Designing a minibinder against CutA1

The target is CutA1, a divalent ion tolerance protein from Pseudomonadota: MKNQSPIIENSDAILVLTNLPDQHSAANIARELISRKLAACVNLLAPCQSVYQWQGKMETATEIPLLIKTTSLRYPQLEQVIRELHPYELPEIIHVPVTGGLPAYLTWLHEETRD

The starting design is a minibinder of 74 residues: SLEAARALVAEAIEVAERGVSEGVAEMSDDELETLQRAEQITKDGEDLSRNQAARVRYVIMRVKLLERERAAAQ

Predicted structure:
């Protein structure tokens, strides 16, 4: 099964995406995830404009995206911490697999998320 | 709902006032504007947008965290 993956250096590394309503809540979540070793790195990206329907109304909002580098193993605890600290009633929390990367970086990522 | 939004705004104002009066928290200009705007929207009989509600909720969360940290430090 592994031989059919295009990425020889598969890992359980994932990128998690969530959007916060402001810089302070974004920074707070980032610090908590790092301090608990639930993420190796969190990028607070430039503010974006989000457009969506919410409860039947089209809304536009400025949000701070977080790009979170972690592992599948840590994800359940990471999700729970985000849910506890996230000020949205229904926060966007999604993830995608990292299908390859610099081996030394992926090793560092795993070491920084090991309890 | 409008009822939930009004309750949220009322709690946020009370928590913010308590945080300031007890010297636990300072409110930024952005936070004050957020609360004033949310109060006006709900007084006008309108619900808060998702983002507006979240910004109000974060004021509550932030002040309560500071209160817990001060209690732990004493």
């Amino acid at each position: 099964m592994k031989n059919q993956s295009p990425i020889i250096e598969n890992s359980d590394a994932i990128l998690v995406l969530t959007n916060l309503p402001d810089q302070h809540s974004a920074a707070n979540i980032a610090r908590e995830l790092i301090s608990r070793k639930l993420a190796a790195c969190v990028n607070l990206l430039a503010p974006c404009q989000s457009v969506y329907q919410w409860q039947g109304k089209m809304e536009t909002a400025t949000e701070i995206p977080l790009l979170i580098k972690t592992t599948s193993l840590r994800y359940p605890q990471l999700e729970q911490v985000i849910r506890e600290l996230h000020p949205y009633e229904l926060p966007e929390i999604i993830h995608v697999p990292v299908t390859g990367g610099l081996p030394a970086y992926l090793t560092w990522l795993h070491e920084e998320t090991r309890d | 709902s409008l009822e939930a939004a009004r309750a949220l705004v009322a709690e946020a104002i009370e928590v913010a006032e308590r945080g300031v009066s007890e010297g636990v928290a300072e409110m930024s200009d952005d936070e004050l504007e957020t609360l004033q705007r949310a109060e006006q929207i709900t007084k006008d009989g309108e619900d808060l947008s998702r983002n507006q509600a979240a910004r109000v909720r974060y004021v509550i969360m932030r002040v309560k965290l500071l209160e817990r940290e001060r209690a732990a430090a004493q």

The target site combines strand residues Y52, W54, E59, A61 and E63, loop residues P21, P87, Y88 and L90, and helical residues H24, S25 and L85. The binder meets it with its third helix, through R50, N51, A54, R55, R57, Y58 and M61.

All structures and outcomes here are computed predictions, plausible but untested by experiment. Each binder mutant is made from and compared with the reference, the best design so far, which is initially the starting design.

Problem: What follows from mutating S to H at position 49 and R to I at position 50?

Solution: The pair is predicted to be very damaging, and no reliable binding pose emerges. In the reference, binder R50 lies against target Y52, W54 and Y88, forms a salt bridge with E63 and hydrogen-bonds to the L90 backbone. Isoleucine's side chain can make neither polar link, a likely cost. Binder S49, in the preceding loop, only grazes target E59.

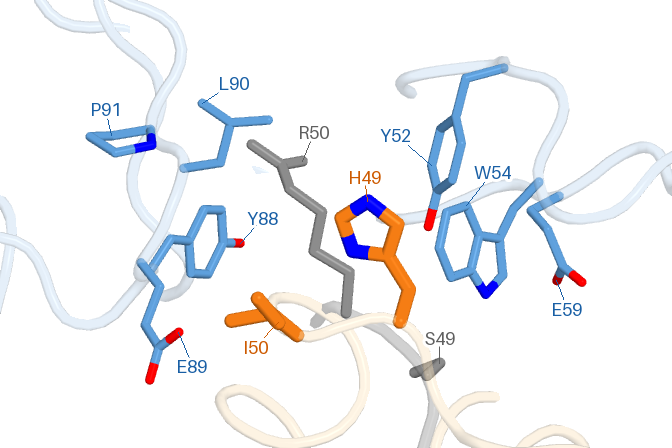
S to H at position 49 and R to I at position 50, with old side chains gray, new ones orange and target residues, including Y52, W54 and E59, blue. The close-ups each come from a single predicted structure, whose polar contacts are dashed; the description keeps to bonds found in a majority of the models.

Problem: What about R to D at position 50 with Y to S at position 58?

Solution: This mutant underperforms in silico, and its placement is uncertain. Aspartate would bring negative charge near target E63, while serine removes the ring resting on target H24, S25 and P87. Either could contribute.

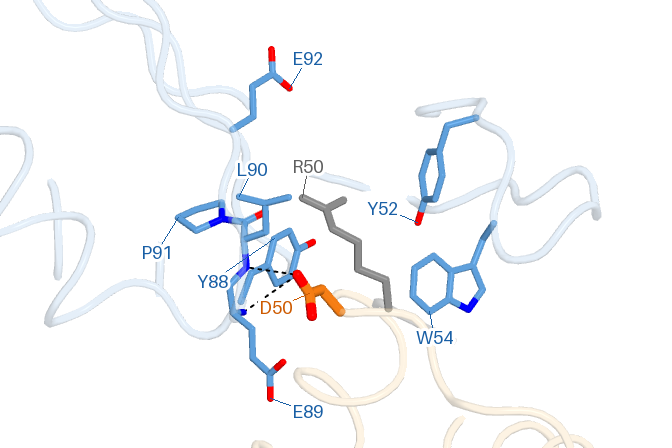
R to D at position 50, near target Y52, W54 and Y88.

Problem: How does S to E at position 49 fare with Y to R at position 58?

Solution: It is computed to be highly unfavorable. With no dependable pose, repulsion between binder E49 and target E59 is only a possibility, as is a poor fit for arginine in the tyrosine's place.

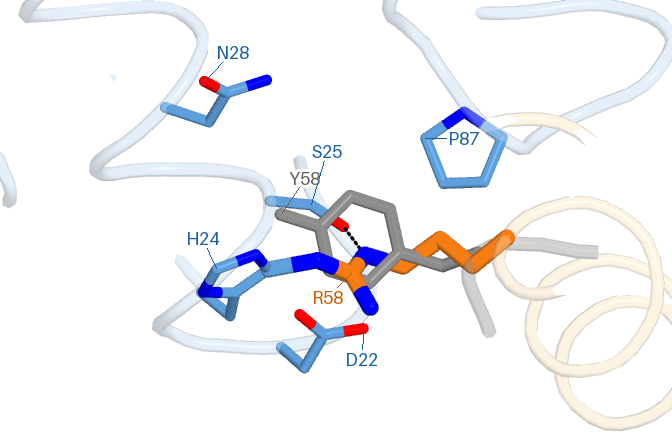
Y to R at position 58, near target H24, S25 and P87.

Problem: What happens with R to S at position 57 and M to W at position 61?

Solution: The mutant underperforms badly in silico and cannot be placed reliably. Binder R57 normally hydrogen-bonds to the target's P87 backbone, and binder M61 rests on target L85 and P87. Serine may be too short, or tryptophan too bulky.

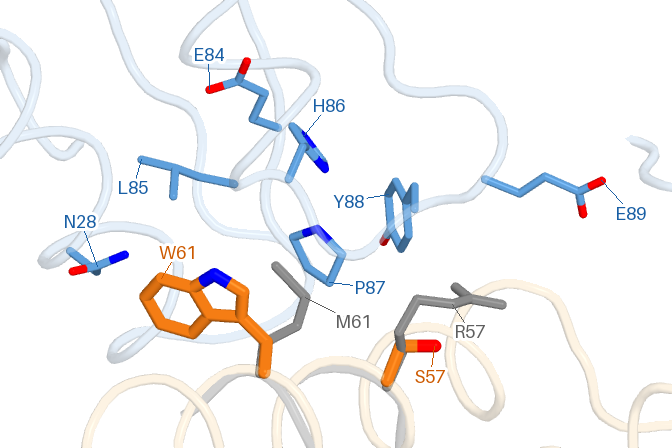
R to S at position 57 and M to W at position 61, near target L85, H86 and P87.

Problem: What comes of A to K at position 54 and L to D at position 65?

Solution: They are predicted to be severely damaging, leaving the pose unresolved. Binder A54 nestles among target P21, P87 and Y88, where a long, charged lysine probably lacks room. Binder L65 only brushes target N28, though its replacement may also matter.

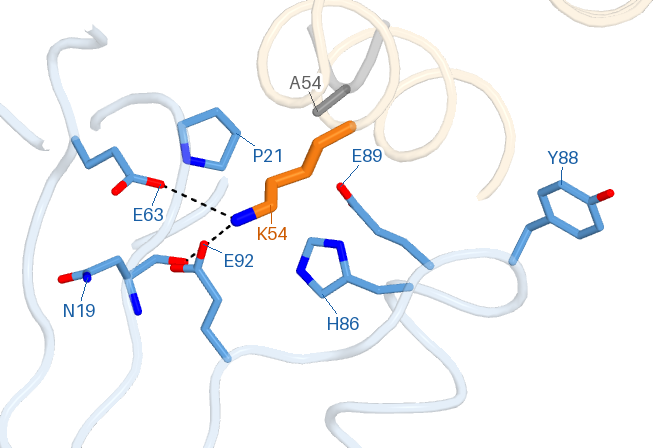
A to K at position 54, near target P21, H86 and Y88.

Problem: How do R to W at position 50 and R to F at position 57 perform?

Solution: They are computed to be strongly unfavorable, with no convincing pose. Rings could in principle suit the target's aromatics and prolines, but these replace two hydrogen-bonding arginines and offer no charge to target E63.

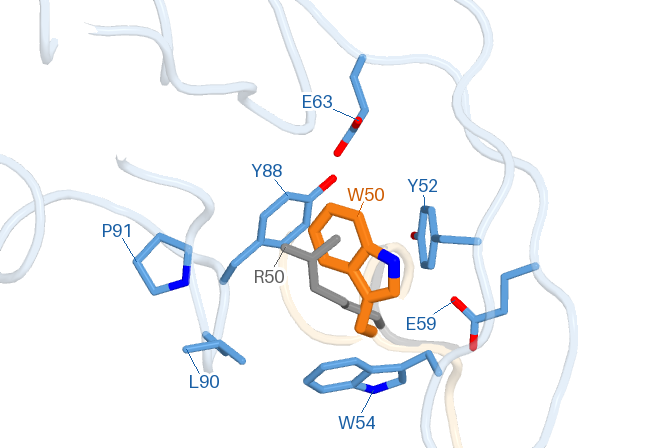
R to W at position 50, overlaid on the reference pose near target Y52, W54 and E63.

Problem: And R to F at position 57 with Y to F at position 58?

Solution: This pair also underperforms greatly in silico. Phenylalanine side chains cannot reproduce the hydrogen bonds to the backbones of target P87 and H24, but without a trustworthy pose the cause stays open.

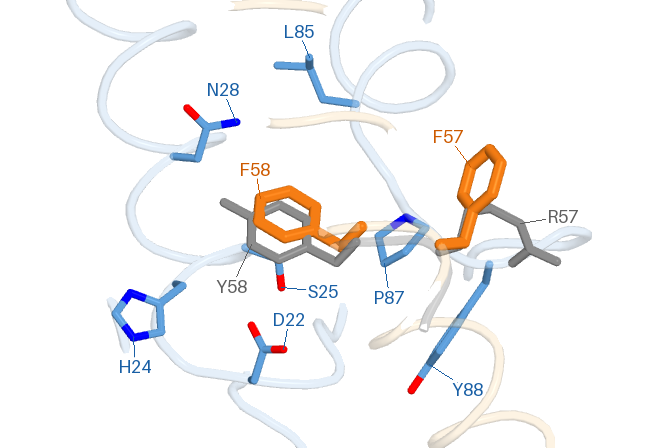
R to F at position 57 and Y to F at position 58, near target H24, S25 and P87.

Problem: What is the effect of S to R at position 49 and R to V at position 50?

Solution: It is predicted to be very damaging, and no clear binding arrangement remains. An arginine in the binder's loop apparently cannot stand in for the one that reaches target E63 from the helix.

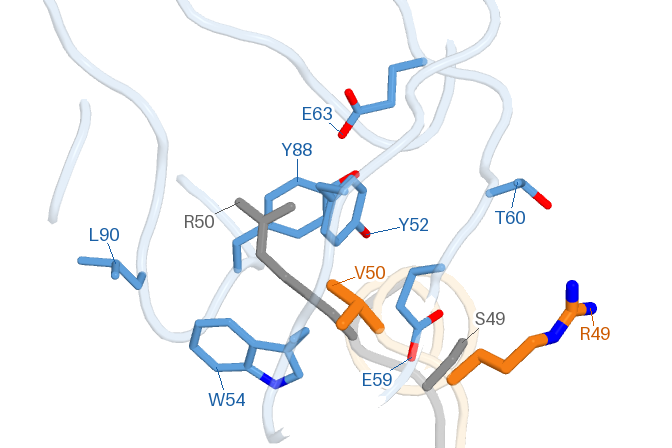
S to R at position 49 and R to V at position 50, near target W54, E59 and E63.

Problem: What about two conservative mutations, R to K at position 50 and Y to F at position 58?

Solution: They are computed to be unfavorable, and the pose is uncertain. Lysine keeps the charge but lacks arginine's flat guanidinium group, which suits aromatic neighbors. Phenylalanine lacks tyrosine's hydroxyl. The two effects cannot be separated.

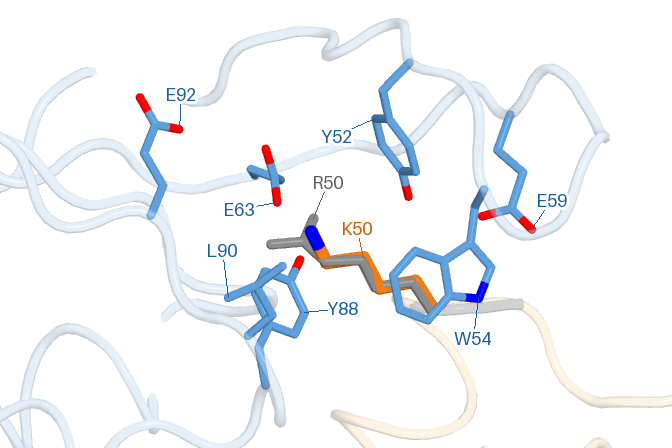
R to K at position 50, near target Y52, E63 and Y88.

Problem: How does A to M at position 54 fare with Y to W at position 58?

Solution: The mutant underperforms heavily in silico, with no settled pose. Both side chains grow beside target P87, so crowding is a reasonable inference.

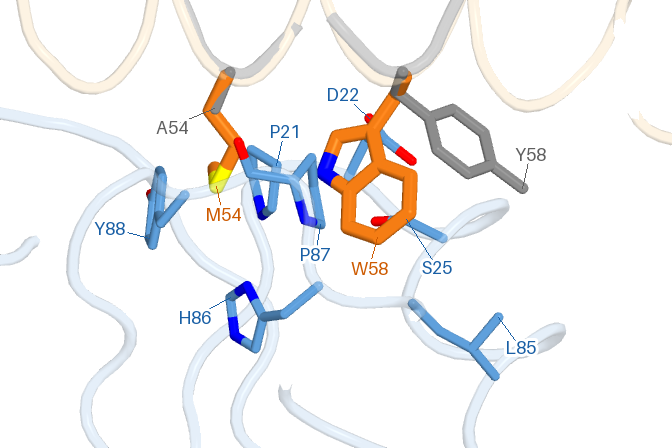
A to M at position 54 and Y to W at position 58, overlaid on the reference pose near target P21, S25 and P87.

Problem: What does R to K at position 55 do alone?

Solution: It is predicted to be advantageous, and this mutant becomes the reference. Binder R55 hydrogen-bonds to the backbone of target P21, whereas K55 lies against that proline. Lysine's flexible hydrocarbon stem may suit the nonpolar ring, although this exchange does not clearly explain the gain.

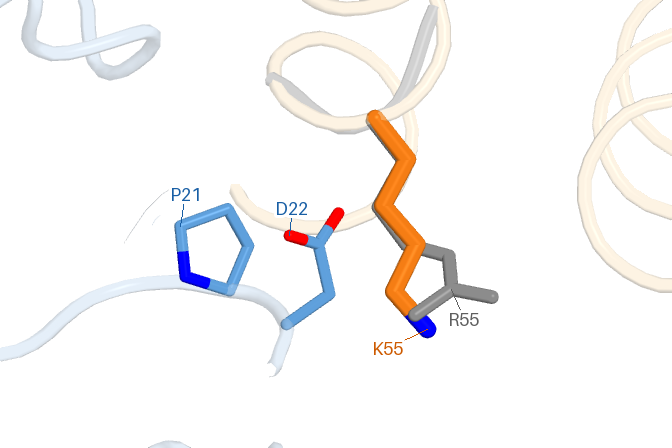
R to K at position 55, near target P21 and D22.

Problem: What follows from A to G at position 54 and Y to G at position 58?

Solution: The mutant outperforms the reference in silico, and both glycines are carried forward. They only skim the target, giving up alanine's packing and tyrosine's packing and hydrogen bond to target H24. Elsewhere, binder R50 gains a hydrogen bond to target Y52, and binder M61 gains contact with target H86. Glycine usually costs helix stability, but less bulk may let this helix seat better.

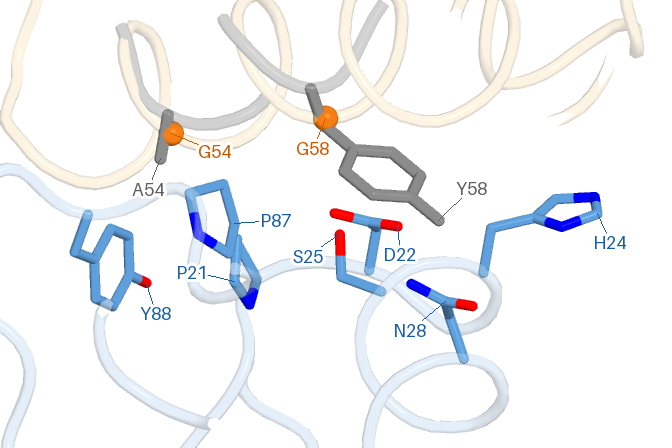
A to G at position 54 and Y to G at position 58, near target P21, H24 and P87.

Problem: How does R to Q at position 57 compare?

Solution: It is predicted to be tolerated, with essentially no change, so the reference stays. Glutamine still leans on target P87 but loses the hydrogen bond to its backbone, suggesting that neither this bond nor the charge is essential.

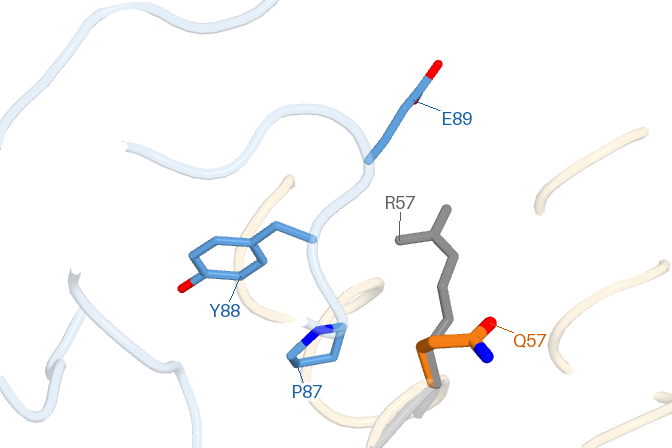
R to Q at position 57, near target P87, Y88 and E89.

Problem: What about R to V at position 57 with G to A at position 58?

Solution: The pair is computed to be favorable and joins the reference. Binder V57 keeps contact with target P87 without the hydrogen bond, and binder A58 now rests on the same proline. Compact nonpolar groups plausibly suit that ring, and alanine may steady the helix, but neither mutation is tested alone.

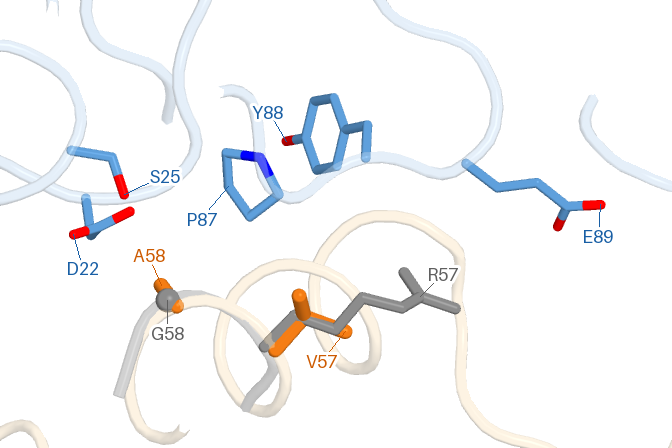
R to V at position 57 and G to A at position 58, near target D22, S25 and P87.

Problem: What happens with N to K at position 51 and L to F at position 65?

Solution: The mutant underperforms sharply in silico. Binder K51 still touches target A61, adding contact with P21 and a hydrogen bond to the T62 backbone, but asparagine's bond to target Y88 disappears. Binder F65 finds no steady partner. Also lost are the contacts of binder S49 and M61 with target E59 and H86, and binder R50's bond to target Y52, suggesting a wider shift.

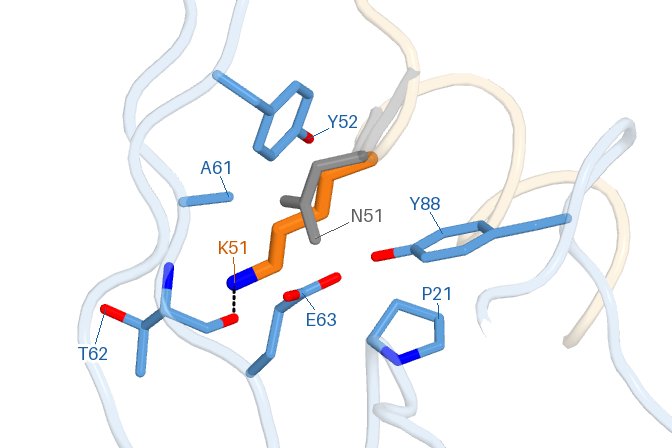
N to K at position 51, near target A61, T62 and Y88.

Problem: How do S to F at position 49 and R to Q at position 50 perform?

Solution: They are predicted to be highly damaging. Binder F49 reaches target K57 as well as E59. Binder Q50 retains target W54, Y88, E59 and L90, but loses Y52 and the E63 salt bridge, while binder M61 leaves target H86. The added loop contact apparently cannot offset a shorter, neutral residue at 50.

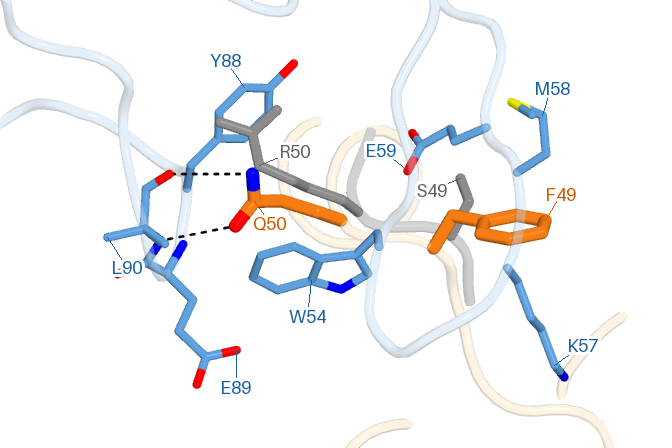
S to F at position 49 and R to Q at position 50, near target W54, K57 and E59.

Problem: What comes of A to V at position 58 and L to Q at position 65?

Solution: They are computed to be very unfavorable. Binder V58 touches target D22 as well as P87, binder Q65 makes no lasting contact, and binder M61 loses target H86. Branched valine may wedge the helix outward, though position 65 could share the blame.

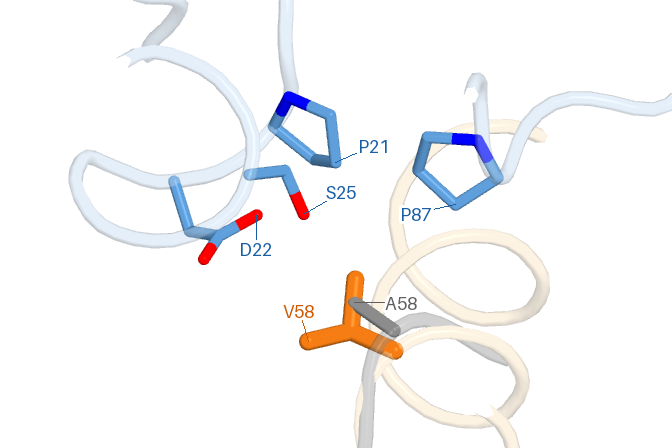
A to V at position 58, near target D22, S25 and P87.

Problem: What does G to I at position 54 do alone?

Solution: It is predicted to be severely damaging, and no credible pose remains. Glycine sits in light contact with target P21, P87 and Y88. This single mutation supports the inference that the gap there cannot hold a large side chain.

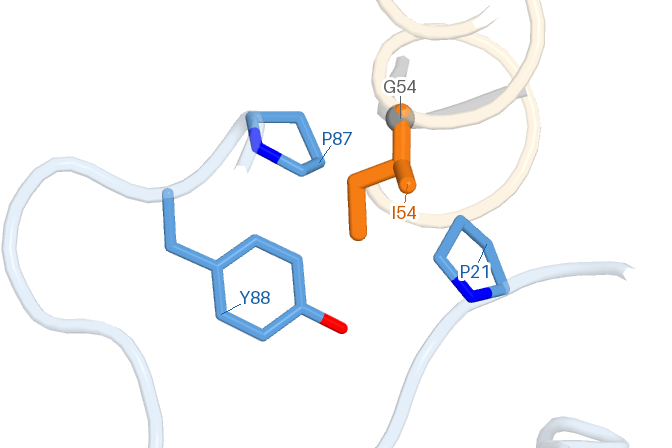
G to I at position 54, near target P21, P87 and Y88.

Problem: How does S to K at position 49 fare with R to I at position 50?

Solution: The mutant underperforms by a wide margin in silico and has no well-defined pose. Lysine could in principle pair with target E59, but that seems a poor substitute for arginine's network with target Y52, E63 and L90.

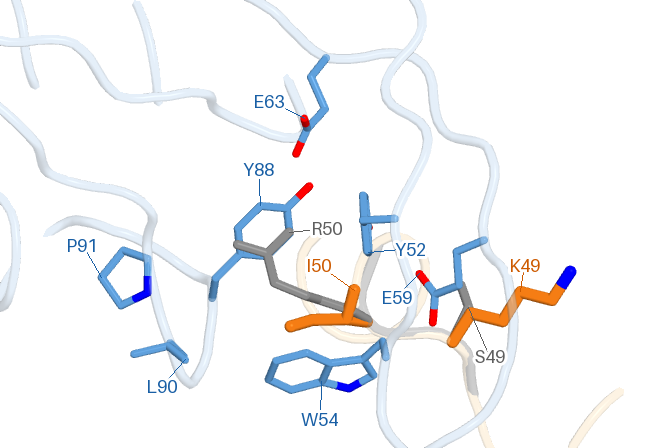
S to K at position 49 and R to I at position 50, overlaid on the reference pose near target Y52, E59 and E63.

The best design overall carries K55, G54, V57 and A58, has a confidently predicted interface and far outperforms the start in silico: SLEAARALVAEAIEVAERGVSEGVAEMSDDELETLQRAEQITKDGEDLSRNQAGKVVAVIMRVKLLERERAAAQ

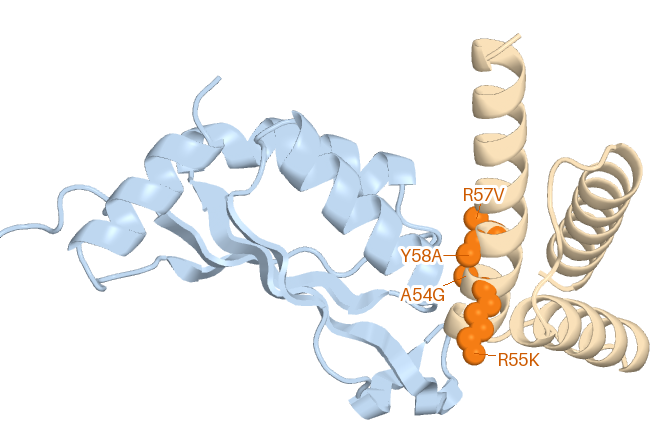
The final complex, with the target pale blue, the binder pale orange and side chains that differ from the start as orange spheres.

The predictions favor a binder anchored by arginine at 50, lying among target Y52, W54 and Y88, pairing with E63 and hydrogen-bonding to Y52, E59 and L90. Every mutant replacing it fares worse, even with lysine, although each also carries a second mutation. Beside it, the favored design keeps S49 against target E59 and N51 hydrogen-bonded to target Y88.

Around the target's prolines, the predictions favor a close fit with little bulk: glycine at binder position 54, lysine at 55 against target P21, and valine at 57 with alanine at 58 against target P87. A flexible methionine at 61 covers target L85, H86 and P87, while binder R62 rests on target H24.

They argue against large side chains at 54 and, less directly, against anything larger than alanine at 58 or against replacing N51, M61 or L65, since that evidence comes from paired mutations. Hydrogen bonds from binder positions 55, 57 and 58 appear dispensable, and added local contacts do not seem to pay when the contacts of binder R50 or M61 are disturbed.